Q: The target is a prohead protease from Bacillota, possibly just one domain of it: MINKLVIDTLKPLGIPVGFQKYSGSDTTYITFHEYLQSGEEFEEDEEAFTGHYVQVDIWSKADYTTLASNIKALLIAAGFQRLNEADFYEPDTGLYHKGLKFYYLESKEVD
The starting design is a 92-residue minibinder: QEDAEALNQILEIFQNIIIRLQRVVEDALKGNPDDPEGGMEGLFEAVQDLMKRVDELAEEHDEDSDIIKVLKKQMKKQMERYFKIFKKIAKQ

A model of the two together, with the target as the first chain:
């Protein structure tokens, strides 16, 4: 559920989005993965609410300031809470890398 | 430049809305369903006031883009979603 939600939410950007990895040739792309998942409440040994911690990564040789803002806008409007972000440069690949961390509360009955 | 500033202010309002909705729900999950400023219905009214502020910012900066309209519609859906979640917790 969470993986499809992220992909569908970011689809309007028109930029490749890959779960965990990207195997294409584009010089700007997005990857994402869930780095922590928590159960918030259980009923009859079933998880009723799940907290999803998702990292969304921008990889680009160019400036990604506008892309980062658009990613945040789309995910926040879809119900994600932005937790933090960090910028890195990957000398091995020559790519700039921005990591964005989000939280999403999933409800089994409502969602 | 002014359009970018307006969008950033609108995003901060949206983030504030999501944080407050999630906090009320998470507090309810921990057995603290009320907050000092009222319950989910009071929060819903405050969120509607924040959405009105989004409209004002869009008008002040002549920002009537399709993206703002889509984002507002999605935020209204999220408000309804969190209200449903809270109601289910309160009945348990």
């Amino acid at each position: 559920m969470i993986n499809k939600l992220v992909i569908d939410t970011l689809k309007p950007l028109g930029i490749p989005v890959g779960f965990q990895k990207y195997s294409g040739s584009d010089t700007t792309y997005i990857t994402f993965h869930e780095y922590l998942q928590s159960g918030e409440e259980f009923e009859e040994d079933e998880e009723a609410f799940t907290g999803h911690y998702v990292q969304v990564d921008i990889w680009s040789k160019a400036d990604y300031t506008t892309l980062a803002s658009n990613i945040k806008a789309l995910l926040i409007a879809a119900g994600f809470q932005r937790l933090n972000e960090a910028d890195f440069y990957e000398p091995d690949t020559g790519l700039y890398h921005k990591g964005l961390k989000f939280y999403y509360l999933e409800s089994k009955e409502v969602d | 430049q002014e359009d970018a500033e307006a969008l950033n202010q609108i995003l901060e309002i949206f983030q504030n809305i999501i944080i407050r909705l999630q906090r009320v729900v998470e507090d309810a999950l921990k057995g603290n369903p009320d907050d000092p400023e009222g319950g989910m219905e009071g929060l819903f009214e405050a969120v509607q006031d924040l959405m009105k502020r989004v409209d004002e910012l869009a008008e002040e900066h002549d920002e009537d883009s399709d993206i703002i309209k889509v984002l507002k519609k999605q935020m209204k859906k999220q408000m309804e979603r969190y209200f449903k979640i809270f109601k289910k917790i309160a009945k348990q």
Where do they meet?

A: The binder's first and third helices lie across a target helix bearing Ala73 and Ala77, the turn at Gly79, strands carrying Phe49, Gln81 and Tyr104, and a loop ending at Asp111. Nothing here is measured: all structures and effects on binding are a model's predictions.

Q: Could Gln15→Tyr/Gln22→Tyr cost the binder some of its grip?

A: Yes, the predicted grip loosens. In the first helix, Gln15 hydrogen-bonds to the backbone of the target's Arg82, and Gln22 rests against target Gln81 and Tyr103. With two bulky rings substituted, no reliable pose emerges, and neither can be blamed alone.

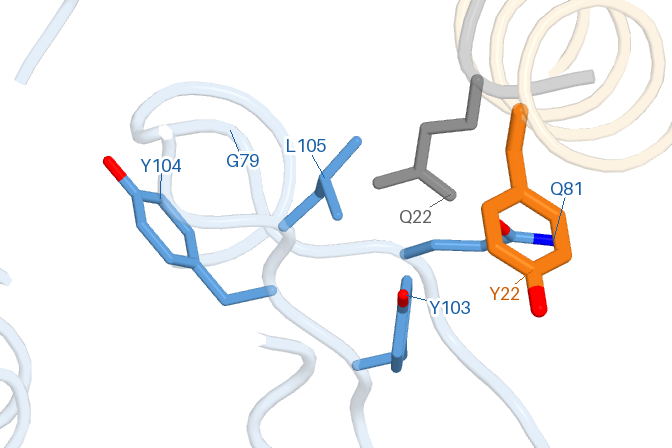
Gln22→Tyr near target Gln81, Tyr103 and Leu105, with the old side chain gray, the new one orange and target residues blue. Dashes in these pictures mark polar contacts in a single prediction; some don't hold up in repeat predictions, and the text doesn't count them.

Q: How does Arg81→Leu change affinity?

A: It probably lowers it. From the third helix, Arg81 hydrogen-bonds to target Tyr104 and the Leu105 backbone, and forms a salt bridge with Asp111. Leucine's side chain can do none of this, which may explain why the pose becomes uncertain.

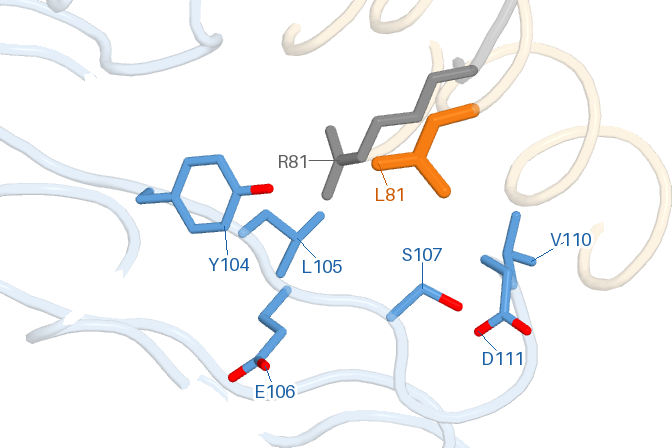
Arg81→Leu beside target Tyr104, Leu105 and Asp111.

Q: In your opinion, does Gln78→Ile push affinity up or down?

A: Down, by prediction. The binder's Gln78 lies over target Ala78 and Gly79, hydrogen-bonding to the Ala78 backbone. The isoleucine variant cannot be placed with confidence; exposed backbone at a helix end plausibly needs a polar partner.

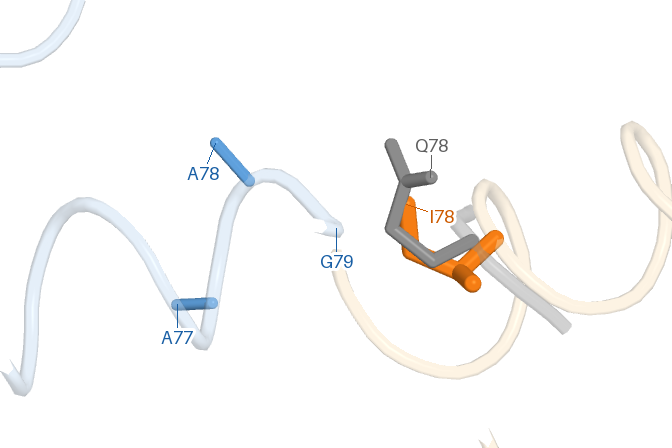
Gln78→Ile beside target Ala77, Ala78 and Gly79.

Q: Evaluate Arg81→Ala/Tyr82→Gln against the incumbent, the best design so far.

A: It probably underperforms, and its pose is unsettled. Alanine cannot supply Arg81's polar bonds, while the binder's Tyr82 only grazes target Gly79 and Leu105. Losing the arginine is the likelier cause, though the pairing leaves that open.

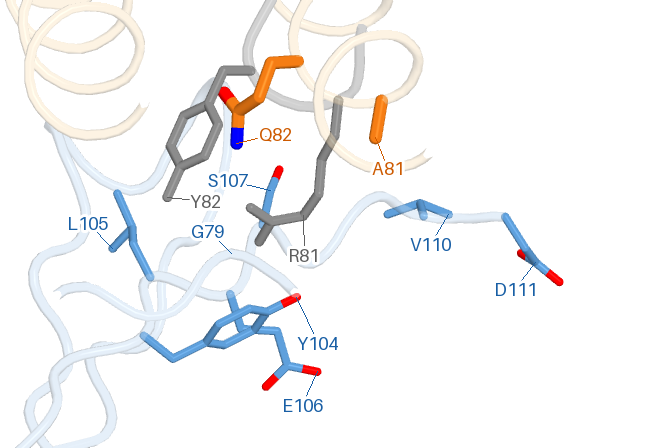
Arg81→Ala/Tyr82→Gln near target Gly79, Tyr104, Leu105 and Asp111.

Q: Could Phe44→Met/Ile67→Phe weaken the binder's hold?

A: No, the predicted hold tightens greatly, and this becomes the incumbent. Ile67, in the third helix, has no lasting target contact, whereas phenylalanine reaches target Asn70, Ala73 and Leu74. Position 44, in the second helix, makes no consistent contact either way. The ring covering a largely nonpolar patch is the apparent explanation, but Met44 may contribute.

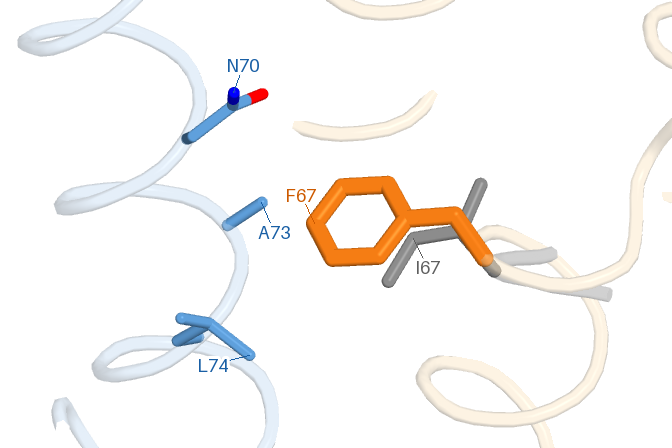
Ile67→Phe beside target Asn70, Ala73 and Leu74.

Q: What does Arg81→His/Lys88→Arg do to affinity?

A: It probably lowers it sharply, leaving no dependable pose. Histidine is shorter than arginine and mostly uncharged, so it seems ill suited to bridging target Tyr104 and Asp111. The binder's Lys88 lies against target Glu109; its replacement keeps the charge, but has an unknown share in the result.

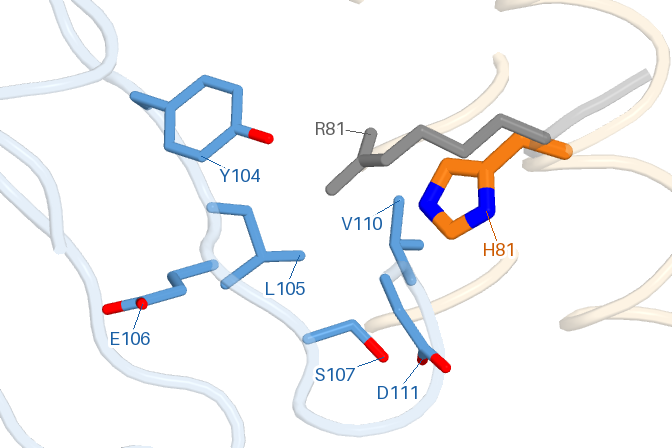
Arg81→His near target Tyr104, Leu105 and Asp111.

Q: Would you expect Tyr82→Leu to move affinity up or down?

A: Down, the model suggests. Tyrosine's faint touch on target Gly79 and Leu105 disappears, and the binder's Leu71 loses target Ala77. A small shift in how the third helix sits may be responsible.

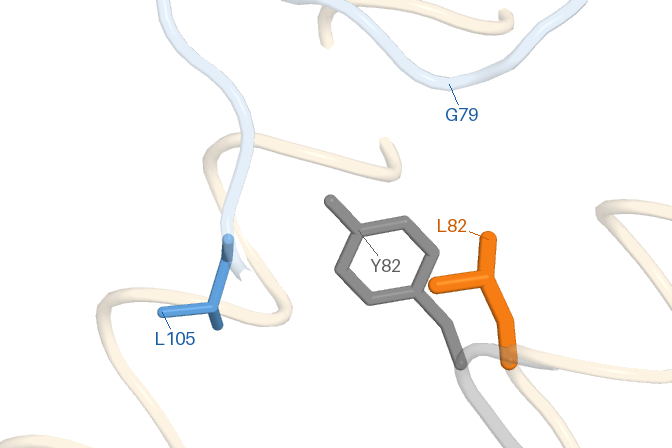
Tyr82→Leu near target Gly79 and Leu105.

Q: How does Pro33→Thr/Ile85→Val compare with the incumbent?

A: It probably matches it, so neither replacement is kept. Binder position 33 is in a loop and stays clear of the target. Ile85 touches target Phe49, Ser107 and Val110; the smaller valine keeps Val110 and picks up Glu109, apparently an even trade.

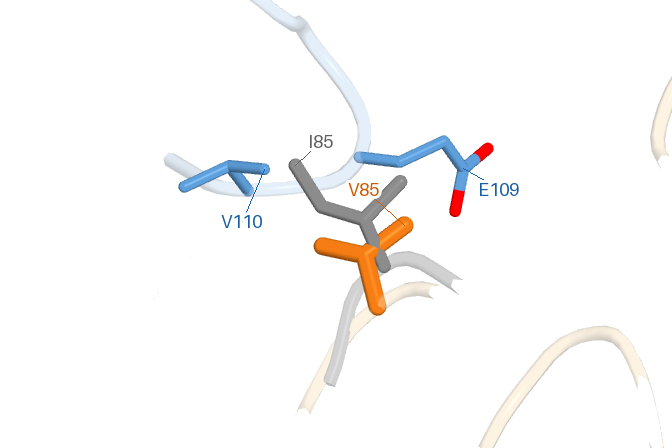
Ile85→Val near target Glu109 and Val110, with the old binder laid onto the new pose.

Q: Could Arg81→Trp cost the binder some grip?

A: Yes, the predicted grip loosens greatly. Tryptophan leans on target Ser107 but reproduces neither the hydrogen bonds nor the salt bridge, and the binder's Ile85 loses target Ser107 and Val110. Bulk seems no substitute for arginine's reach and charge.

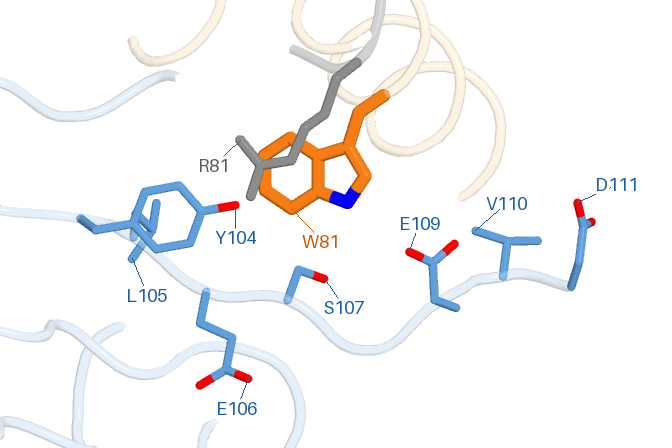
Arg81→Trp near target Tyr104, Ser107, Val110 and Asp111.

Q: How does Leu11→Ala/Arg81→Leu change affinity?

A: It probably lowers it a great deal. Leu81 touches only target Val110, with the polar network gone. In the first helix, Ala11 still meets target Ala73, but the binder's Phe67 loses that residue. This step cannot divide the cost between the two.

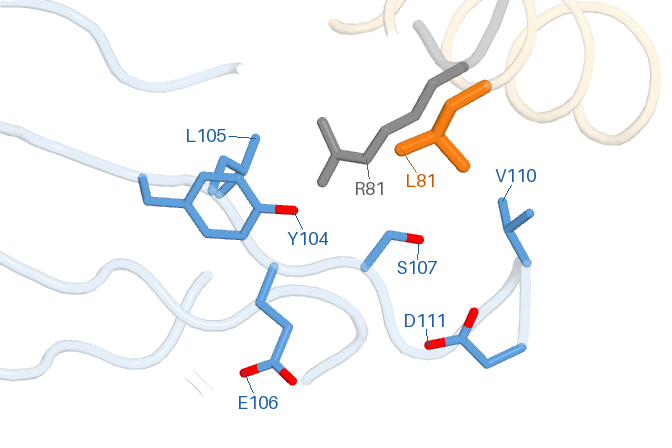
Arg81→Leu near target Tyr104, Val110 and Asp111.

Q: What is your view of Phe14→Leu/Phe67→Tyr: affinity up or down?

A: Far down, as modelled. Tyr67 gains a hydrogen bond to target Asn70 but leaves Ala73. Leu14 sits against target Ile76 and Ala77, where phenylalanine only brushed Ile76, yet the binder's Gln15 loses its backbone bond to target Arg82. The new contacts apparently do not repay the disturbance, whichever replacement causes it.

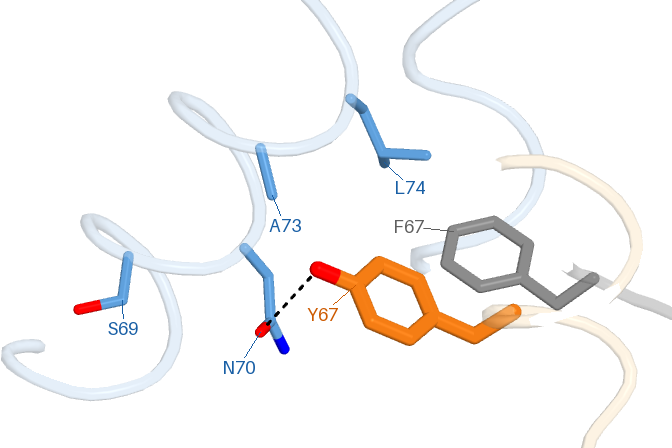
Phe67→Tyr near target Asn70, Ala73 and Leu74, with the old binder laid onto the new pose.

Q: Evaluate Ile18→Leu/Met75→Gln against the incumbent.

A: It probably underperforms by a wide margin. Ile18 covers target Gly79 and Gln81, while leucine keeps only Gln81. Gln75 still meets target Ala77, but puts a polar amide against a methyl group, and the binder's Phe67 slips off target Ala73. Altered shape or added polarity could be responsible.

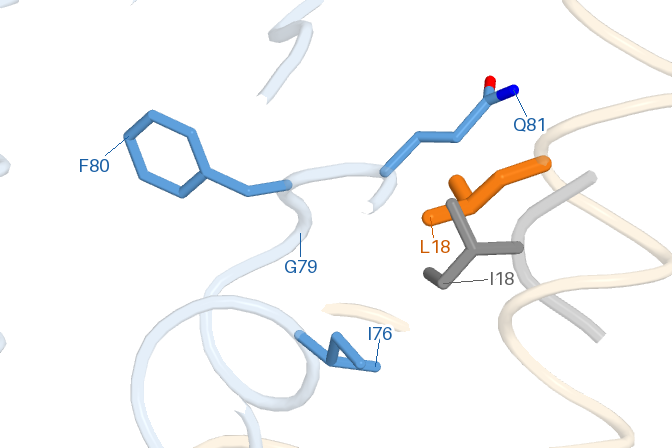
Ile18→Leu near target Ile76, Gly79 and Gln81.

Q: Could Tyr82→Arg loosen the binder's grip?

A: No, the predicted grip tightens, and Arg82 joins Met44 and Phe67 in the incumbent. Like tyrosine, it only skims target Gly79 and Leu105, so the contacts do not explain the gain.

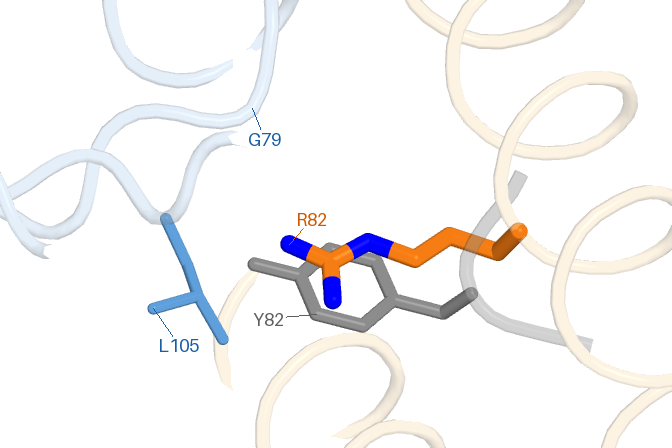
Tyr82→Arg near target Gly79 and Leu105.

Q: How does Leu11→Ala alone affect affinity?

A: It probably lowers it steeply. Leu11 now spans target Ala73 and Ile76, and alanine keeps only Ala73. The binder's Phe14 also loses target Ile76, and Phe67 loses Ala73. New polar contacts, including binder Glu12 with target Arg82, do not compensate, suggesting that leucine supports a whole nonpolar cluster.

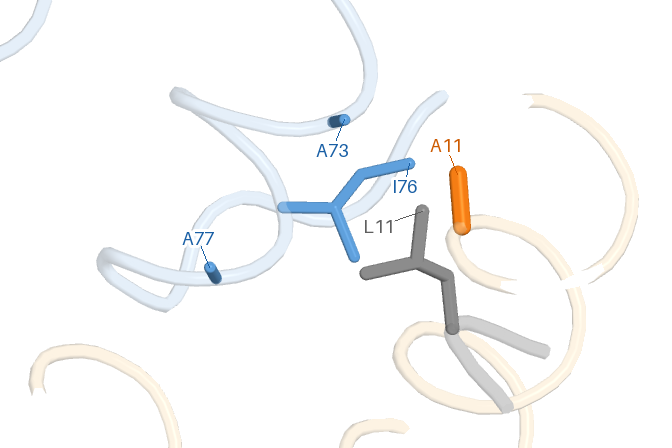
Leu11→Ala beside target Ala73, Ile76 and Ala77.

Q: Do you think Val25→Leu/Leu71→Val sends affinity up or down?

A: Well down, by prediction. Binder position 25 touches target Phe49 either way. Leu71 nestles among target Ala73, Leu74 and Ala77, which the shorter valine hardly reaches, and the backbone hydrogen bond between binder Met75 and target Ala77 disappears. Lost reach at 71 is the likelier cause, though it is not isolated.

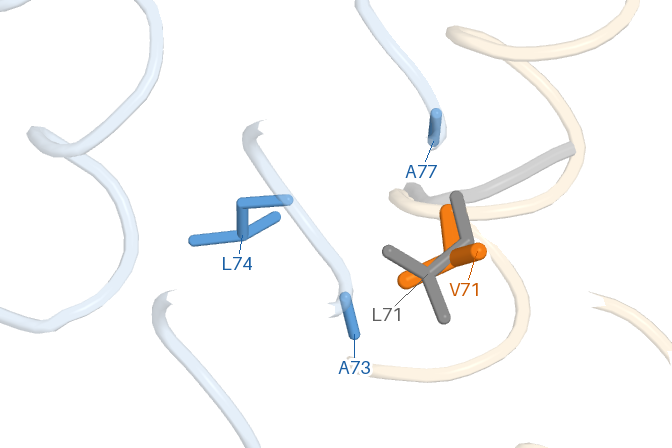
Leu71→Val beside target Ala73, Leu74 and Ala77.

Q: How does Leu29→Ser/Asp66→Ala measure up to the incumbent?

A: It probably matches it, and the incumbent stays. Leu29 makes only glancing contact with target Ala48 and Phe49, and serine meets Phe42 instead. Binder position 66 has no persistent contact before or after. Both seem peripheral.

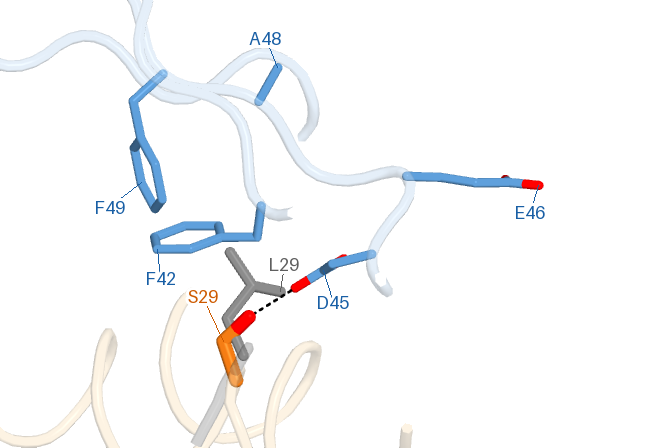
Leu29→Ser near target Phe42, Ala48 and Phe49.

Q: Which design comes out best overall?

A: The one carrying Phe44→Met/Ile67→Phe/Tyr82→Arg, predicted to bind far better than the start, with a confidently modelled interface: QEDAEALNQILEIFQNIIIRLQRVVEDALKGNPDDPEGGMEGLMEAVQDLMKRVDELAEEHDEDSDFIKVLKKQMKKQMERRFKIFKKIAKQ

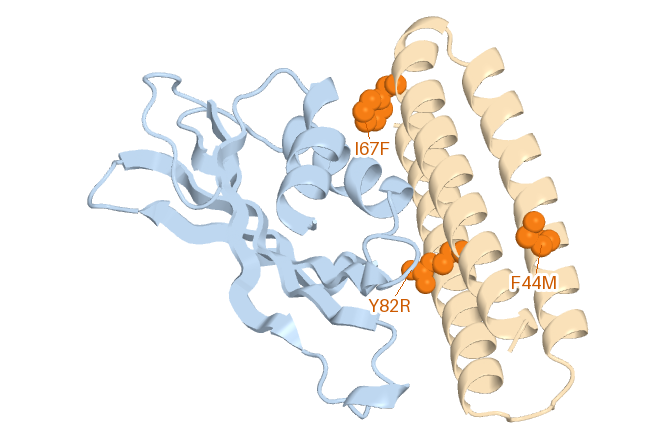
The final complex, with the target pale blue, the binder pale orange and side chains that differ from the start as orange spheres.

Q: What does this target want from a binder?

A: The predictions favor large nonpolar side chains over the target helix from Asn70 to Ala77. The binder's Leu11 has direct support there, while the case for Phe67 and Leu71 rests on paired replacements.

They also favor polar partners for exposed target backbone: Gln78 for target Ala78 and, less certainly, Gln15 for target Arg82. Binder position 81 appears to need arginine, which links target Tyr104, Leu105 and Asp111; every design lacking it fares worse. At binder position 82, arginine is preferred to tyrosine and leucine is disfavored, for unclear reasons. Positions 29, 33, 66 and 85 seem to tolerate the replacements tried.

The predictions argue against shrinking the nonpolar cluster, or trading the binder's Gln78 or Arg81 for side chains that cannot keep their polar bonds.